# Fitting a nanobody to an archaeal methyltransferase

How can a binder cover exposed hydrophobic side chains while accommodating the charges around them? This site on an archaeal methylated-DNA--protein-cysteine methyltransferase poses that problem: a proline- and leucine-bearing loop lies near helices carrying aromatic rings, lysines and a glutamate. Every structure and outcome here is a computed prediction rather than a laboratory measurement.

Target: MASLRERLGSSMEVGIRAITTPLGRMIVAASEEGVCRLEWSGEPENESMVGRHHVKTAKEWVKAFFQKRKAPVPVLDIGSLTAFQRKVLGTLPEVAPFGEVISYGNLALAAGYENSSRAVGSVMAGNPWALLIPCHRVVRRDGALGNYSGCNGSETKAWLLKHEGRKLELDLRLAR

Starting nanobody: EVQLVESGGGLVQAGGSLRLSCVASGITIEDDWLAWYRQPPGNERDWVATIFRDWTLDADSVKGRFTVSRDNAKNTLYLQMNSLEPEDTATYYCWDFEHDIWGQGTLVTVSS

The predicted pose of the binder on its target:
């Protein structure tokens, strides 16, 4: 099954720019419609001027995230998302704002689905917009971090949560 | 004038060790996010390691081999590099996120 990122990237003309962050290199890819991808990646920049104002907005938002400031949220290009993906990804920022967490099961319920924790996990793994759609805030019911597709996996997830002021002392100690 | 100055690079054989230093002047780095990045020849800059207060995070490629630290009294960031491999050959840069300032870089060459 093709990943969400692969389907979006293969069909679109986009401008790709790197973002240097304290937790490593990200890229932002934007069409004229909005940000298609924001992800931890070594992918090279391209020379395309497509979506440059969306790229600029995303770069400033990421800087603000690490500075614990608010900034305007870039427009997202959601063109190839399924209805299920849109509902789950759209619900997450509303129910798990900065500094808060939610379980996979409770995110499913908030999005209007029962018994869908595994399917929600798949949507989180394919999330095109790291940080912006905060899949790092989705944890297992017992408080364990679960997987994360960032550069150091669950260790990066733990550091993002600590940055946001979330106290996960047991899991954070294990990651040190 | 605000600047970061790296030092300690050089030529080393595989399996060897080096300690890089990054001295800050014109700013105090104690409460800043500080990172090491490296740029291998012909490639883009890659993240290596980050320190914020007592907290550190290392890239998977260097985990267990490199240690980032700092000395606030000397306003200096360090990178201890052990078990060096030829793939670690790069120009190493320190970066202060809050001030968005890079050093000029220090070259590390690891021979096989």
């Amino acid at each position: 099954m093709a990943s969400l990122r692969e389907r979006l990237g293969s069909s679109m003309e986009v401008g790709i720019r790197a973002i240097t962050t304290p937790l490593g290199r990200m890229i932002v890819a934007a069409s004229e419609e909005g940000v298609c991808r924001l992800e931890w990646s070594g992918e090279p920049e391209n020379e395309s001027m497509v979506g440059r104002h969306h790229v600029k907005t995303a770069k400033e938002w990421v800087k603000a995230f690490f500075q614990k400031r608010k900034a305007p949220v870039p427009v997202l290009d959601i063109g190839s998302l399924t209805a299920f993906q849109r509902k789950v990804l759209g619900t997450l920022p509303e129910v798990a704002p900065f500094g808060e967490v939610i379980s996979y099961g409770n995110l499913a319920l908030a999005a209007g689905y029962e018994n869908s924790s595994r399917a929600v996990g798949s949507v989180m793994a394919g999330n095109p917009w790291a940080l912006l759609i905060p899949c790092h805030r989705v944890v297992r019911r017992d408080g364990a971090l679960g997987n994360y597709s960032g550069c150091n996996g669950s260790e990066t997830k733990a550091w993002l949560l600590k940055h946001e002021g979330r106290k996960l002392e047991l899991d954070l100690r294990l990651a040190r | 004038e605000v600047q970061l100055v790296e030092s300690g690079g050089g030529l080393v054989q595989a399996g060897g060790s080096l300690r890089l230093s990054c001295v800050a002047s014109g700013i105090t780095i104690e409460d800043d996010w500080l990172a090491w990045y490296r740029q291998p020849p012909g490639n883009e800059r890659d993240w290596v390691a980050t320190i914020f207060r007592d907290w550190t995070l290392d890239a998977d490629s260097v985990k267990g081999r490199f240690t980032v630290s700092r000395d606030n009294a000397k306003n200096t960031l360090y990178l201890q590099m052990n078990s060096l491999e030829p793939e670690d050959t790069a120009t190493y840069y320190c970066w202060d996120f809050e001030h968005d300032i890079w050093g000029q870089g220090t070259l590390v060459t690891v021979s096989s």

Numbering is sequential along each chain, not by an antibody scheme. Substitutions are always in the binder, and each trial is compared with the baseline, the best design so far.

## Trial 1

Problem: Binder Phe97, in CDR3, rests against target Pro22, Lys63, Phe66 and Gln67. After Phe97→Lys, how well is the binder predicted to bind?

Solution: Probably far less well. No reliable pose emerges. A positive charge may be unwelcome in this partly hydrophobic patch beside target Lys63.

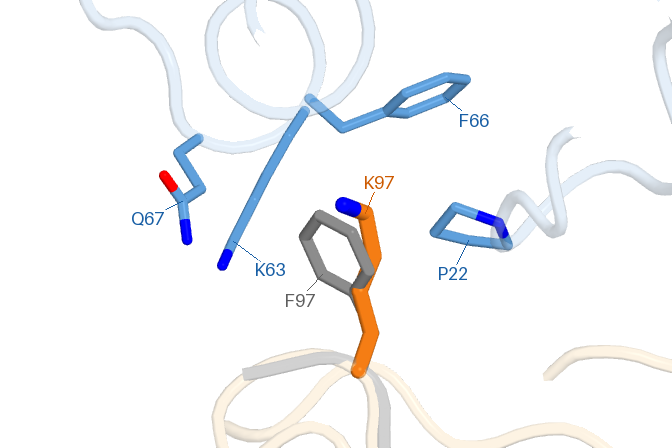
Phe97→Lys laid onto the baseline pose near target Pro22, Lys63, Phe66 and Gln67, with the old side chain gray, the new orange and target residues blue. These views use one predicted model apiece and draw its polar contacts as dashes; the discussion ignores those that don't recur across predictions.

## Trial 2

Problem: Binder Leu57, in CDR2, lies against target Glu155 and Trp159. True or false: Leu57→Thr changes predicted binding very little.

Solution: False; it deteriorates. Threonine only grazes target Leu23, Asn152 and Glu155, and seems too short to cover Trp159.

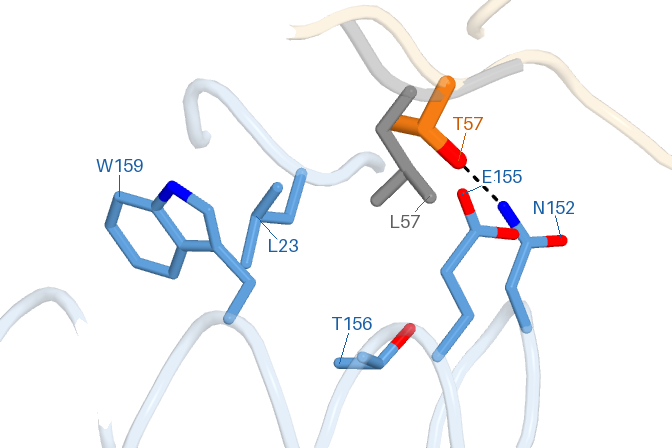
Leu57→Thr with target Leu23, Asn152, Glu155 and Trp159.

## Trial 3

Problem: Binder Asp32 (CDR1) and Phe52 (CDR2) have no stable target contact, while Trp55 (CDR2) meets target Trp159 and Lys162. Does Asp32→His + Phe52→Glu + Trp55→Asn raise, lower or preserve predicted binding?

Solution: It raises it, giving a new baseline. Glu52 reaches target Trp159, Asn55 keeps the tryptophan's partners, and His32 stays out of contact. Polar groups may suit this lysine-bearing edge, but no single substitution can take the credit.

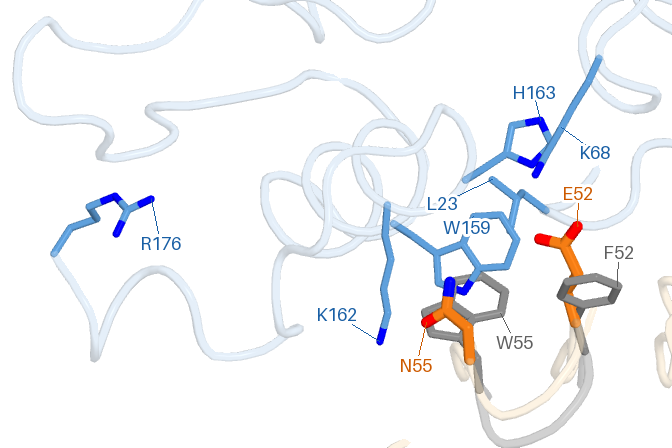
Trp55→Asn and Phe52→Glu with target Lys68, Trp159, Lys162 and His163.

## Trial 4

Problem: Binder Trp33 (CDR1) touches target Pro22, Leu23, Phe66, Trp159 and His163. In CDR3, Trp95 covers target Thr20, Thr21 and Pro22, and Phe97 retains its partners. Is predicted binding diminished by Trp33→Tyr + Trp95→Asn + Phe97→Met?

Solution: Yes, greatly, and the pose becomes uncertain. Changing so much of the cover around target Pro22 may be responsible, though the individual effects cannot be separated.

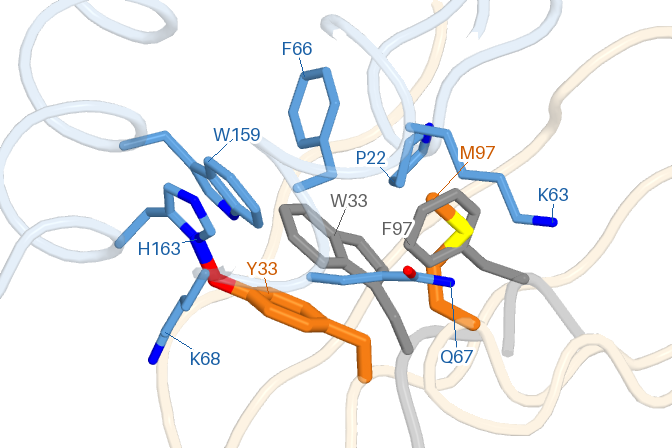
Trp33→Tyr and Phe97→Met with target Pro22, Phe66, Trp159 and His163.

## Trial 5

Problem: Binder Asp58, in CDR2, hydrogen-bonds through its backbone to target Asn152. What is the call on Asp58→Gln: keep, cut or indifferent?

Solution: Indifferent; predicted binding is flat, and Asp58 stays. Glutamine makes the same backbone bond, which probably explains the tolerance.

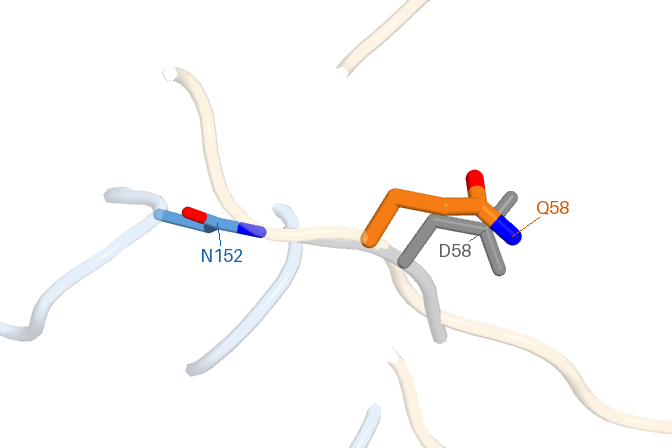
Asp58→Gln with target Asn152.

## Trial 6

Problem: Binder Glu52 leans on target Trp159. What happens to predicted binding with Glu52→His?

Solution: It probably stays level, so Glu52 remains. Histidine only brushes Trp159, suggesting that neither close contact nor negative charge is essential here.

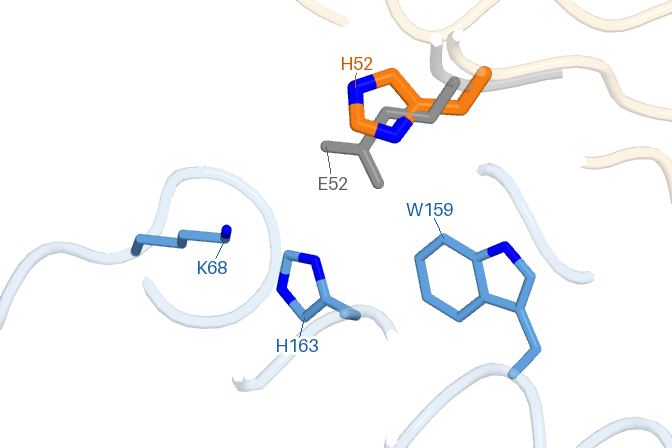
Glu52→His with target Lys68, Trp159 and His163.

## Trial 7

Problem: Binder Glu52 still touches target Trp159. After Glu52→Lys, how well is the binder expected to bind?

Solution: Probably far less well, with no dependable pose. Unlike a mostly neutral histidine, lysine brings a full positive charge, which nearby target Lys68 may repel.

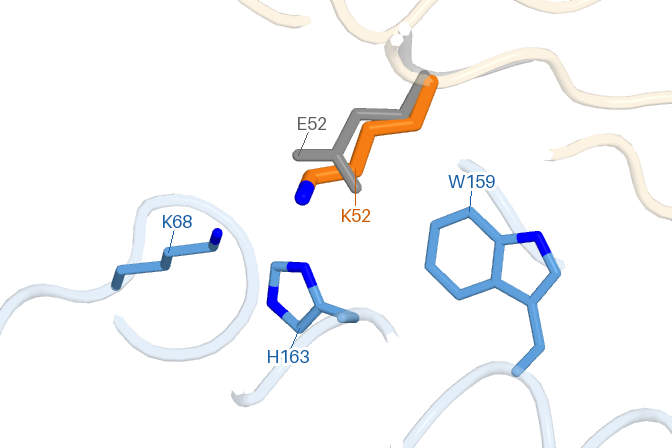
Glu52→Lys laid onto the baseline pose near target Lys68, Trp159 and His163.

## Trial 8

Problem: Binder Ala59, in CDR2, skims target Asn152. True or false: Ala59→Thr changes predicted binding very little.

Solution: True, and Ala59 stays. Threonine makes the same glancing contact, so this margin apparently has room for a small neutral group.

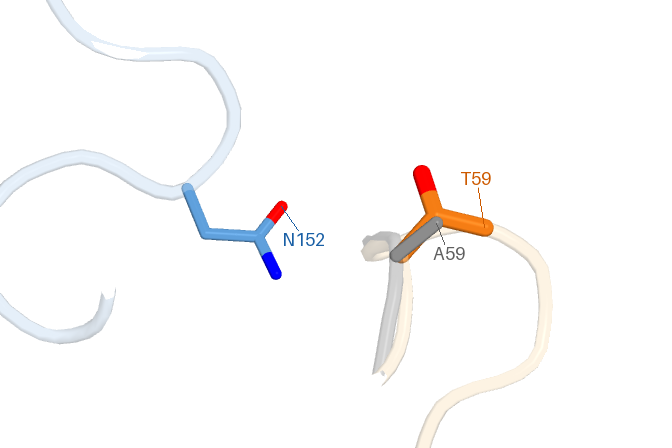
Ala59→Thr with target Asn152.

## Trial 9

Problem: Consider binder Phe97 again, against target Pro22, Lys63, Phe66 and Gln67. Does Phe97→Ala raise, lower or preserve predicted binding?

Solution: It preserves it, and the baseline stands. Alanine keeps only Pro22, but gains elsewhere may compensate. Binder Thr50 meets target Leu23, binder Glu52 forms a salt bridge with target Lys68, and binder Asn55 makes a backbone hydrogen bond to target Trp159.

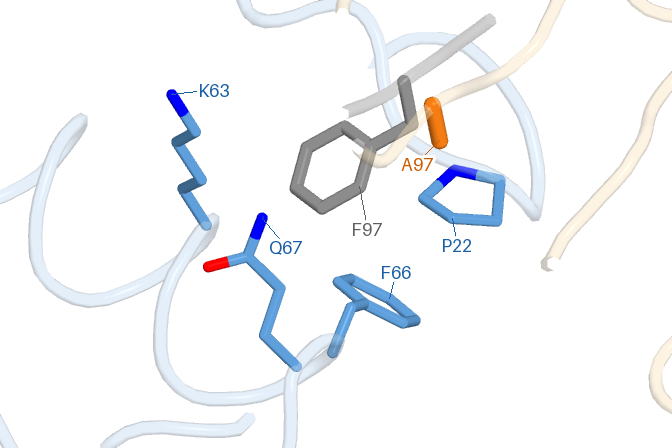
Phe97→Ala with target Pro22, Lys63, Phe66 and Gln67.

## Trial 10

Problem: Binder Phe97 retains those same partners. Is predicted binding diminished in the Phe97→Gln variant?

Solution: Yes, sharply. Glutamine touches only target Pro22, and binder Glu52 loses target Trp159. The ring's contacts go without the compensation seen with alanine, perhaps because a longer polar group hinders resettling.

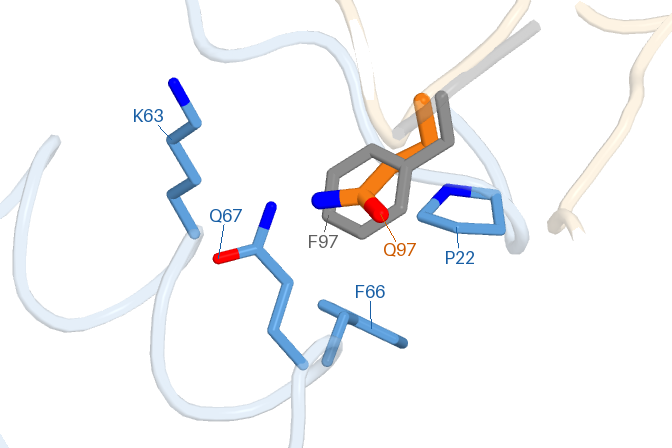
Phe97→Gln with target Pro22, Lys63, Phe66 and Gln67.

## Trial 11

Problem: Binder Leu34, in CDR1, has no lasting contact with the target. Is Leu34→Met one to keep, cut or treat as indifferent?

Solution: Keep; predicted binding improves, and this becomes the baseline. Met34 also stays clear of the target, so the effect is presumably indirect. In the binder's framework, Tyr37 gains contact with target Gly24 and a hydrogen bond to its backbone, while Trp47 reaches target Asn152. Binder Phe97 loses target Lys63.

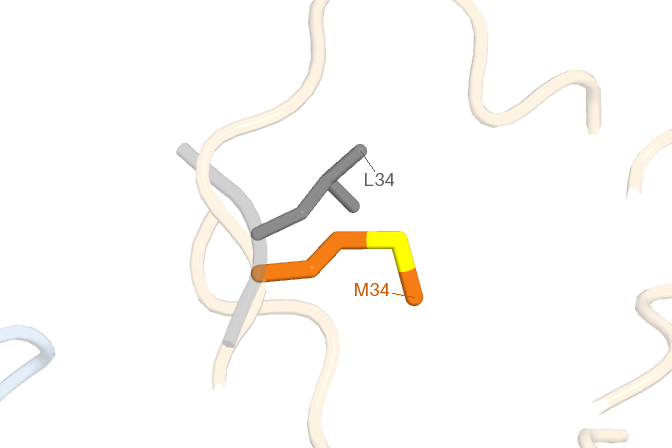
Leu34→Met, with no target residue close enough to draw.

## Trial 12

Problem: Binder Phe97 now touches target Pro22, Phe66 and Gln67. What happens to predicted binding with Phe97→Ile?

Solution: It probably deteriorates severely. Isoleucine keeps only Pro22. Binder Glu52 gains bonds to target Lys68 and His163, but binder Trp33, Tyr37 and Trp47 each lose contact somewhere. Hydrophobicity alone seems insufficient: a branched chain may neither replace the flat ring nor leave room as alanine does.

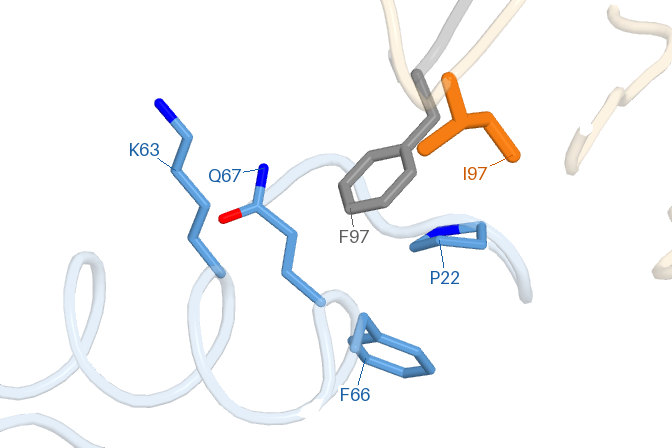
Phe97→Ile with target Pro22, Lys63, Phe66 and Gln67.

## Trial 13

Problem: Binder Ala59 lightly touches target Asn152. After Ala59→Asp, how well is the binder predicted to bind?

Solution: Probably much less well. The local contact is unchanged, but binder Trp33, Tyr37 and Trp47 lose target Trp159, Gly24 and Asn152, respectively. Since threonine is tolerated, added negative charge in the region of target Glu155 is a possible cause.

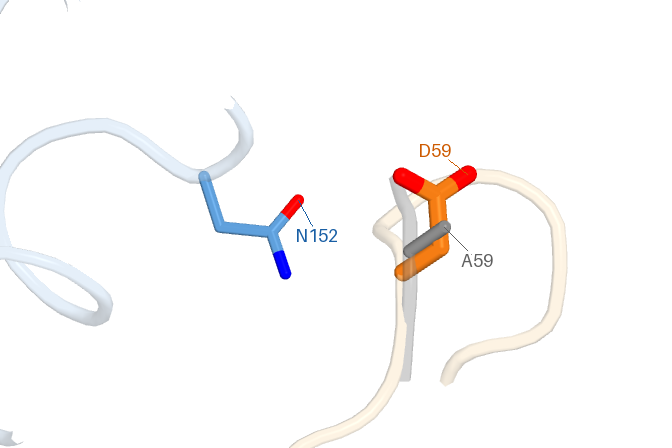
Ala59→Asp with target Asn152.

## Trial 14

Problem: Binder Trp33 spans target Pro22, Leu23, Phe66, Trp159 and His163. True or false: Trp33→Ile changes predicted binding very little.

Solution: False; it improves, setting a new baseline. Isoleucine keeps just Pro22 and Phe66. Binder Thr50 settles against target Pro22, and binder Glu52 gains a salt bridge to target Lys68 and a hydrogen bond to His163, although the recent gains of binder Tyr37 and Trp47 disappear. The smaller side chain may let CDR2 sit closer. Similar Glu52 bonds accompany Phe97→Ile, however, so they cannot be the whole explanation.

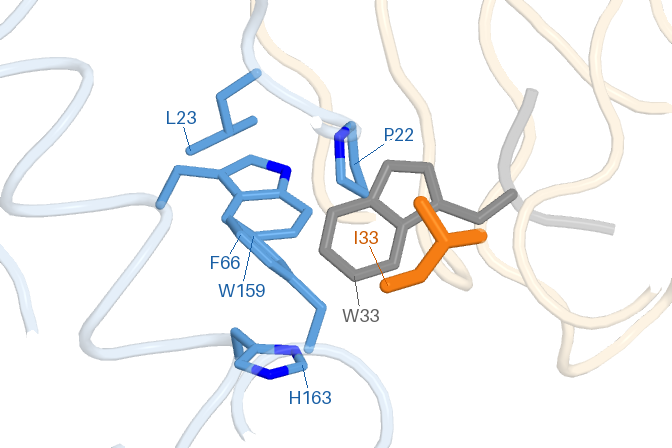
Trp33→Ile with target Pro22, Leu23, Phe66, Trp159 and His163.

## Trial 15

Problem: Binder Trp95 lies across target Thr20, Thr21 and Pro22. Does Trp95→Tyr raise, lower or preserve predicted binding?

Solution: It lowers it greatly. Tyrosine reaches only Thr20, and binder Phe97 loses target Gln67. Spanning this stretch appears to need the broader indole ring.

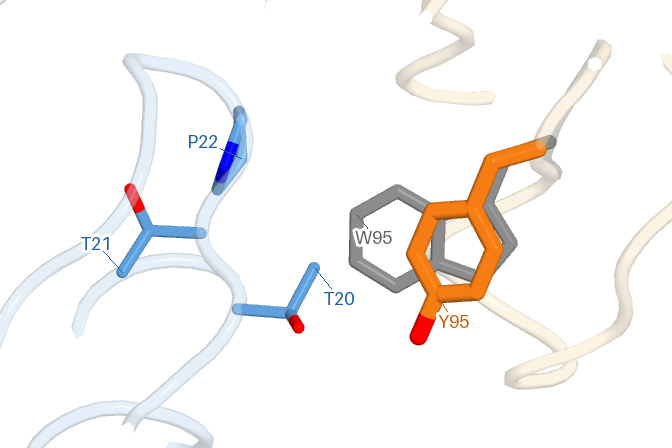
Trp95→Tyr with target Thr20, Thr21 and Pro22.

## Trial 16

Problem: Binder Leu57 touches target Leu23, Glu155, Thr156 and Trp159, and binder Ala59 grazes target Asn152. Binder Phe97 meets target Pro22, Lys63, Phe66 and Gln67. Is predicted binding diminished by Leu57→Met + Ala59→Asp + Phe97→Tyr?

Solution: Yes, so the baseline holds. Met57 keeps leucine's partners, Asp59 has no stable contact, and Tyr97 loses Gln67. Binder Asp58 and Asp60 come close to the like-charged target Glu155. Binder Lys63 no longer rests against that glutamate, nor binder Trp95 against target Pro22. Repulsion may contribute, but the blame cannot be assigned to one substitution.

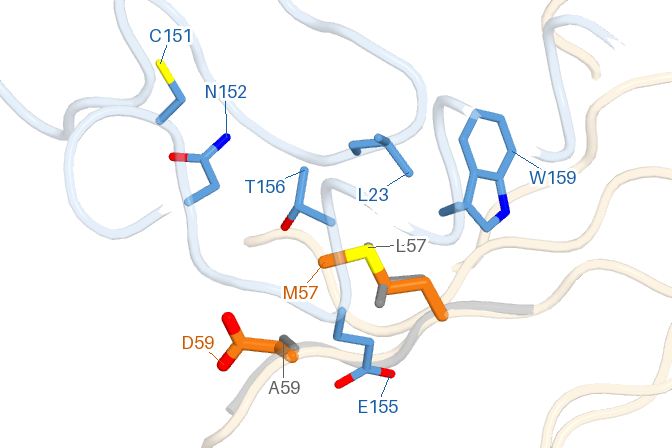
Leu57→Met and Ala59→Asp with target Leu23, Asn152, Glu155 and Trp159.

## What this target wants

The best design comes from trial 14 and carries Asp32→His + Trp33→Ile + Leu34→Met + Phe52→Glu + Trp55→Asn. It is predicted to bind far better than the starting nanobody, with a confidently modelled interface.

Final nanobody: EVQLVESGGGLVQAGGSLRLSCVASGITIEDHIMAWYRQPPGNERDWVATIERDNTLDADSVKGRFTVSRDNAKNTLYLQMNSLEPEDTATYYCWDFEHDIWGQGTLVTVSS

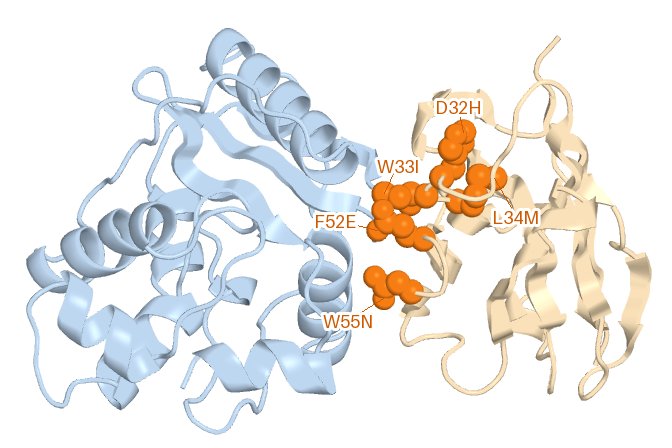
The whole final complex, with the target pale blue, the binder pale orange and side chains that differ from the start as orange spheres.

Around target Pro22, the predictions favor a shaped hydrophobic cover: broad Trp95, compact Ile33 and flat Phe97, where alanine is also tolerated in an earlier baseline. Binder Tyr37, Trp47, Thr50 and Trp102, never varied here, also hold target Thr20 through Gly24, with all but Trp102 hydrogen-bonding to its backbone. Behind the interface, Met34 is preferred to leucine.

Along the helix bearing target Trp159, the predictions favor a long nonpolar side chain such as binder Leu57, with polar neighbors. Binder Glu52 pairs with target Lys68 and His163, binder Asn55 hydrogen-bonds with target Trp159, and binder Lys63 forms a salt bridge with target Glu155. Binder position 58 works through its backbone, and position 59 suits a small neutral residue.

The predictions argue against lysine at binder position 52, threonine at 57, aspartate at 59, tyrosine at 95, and lysine, glutamine or isoleucine at 97.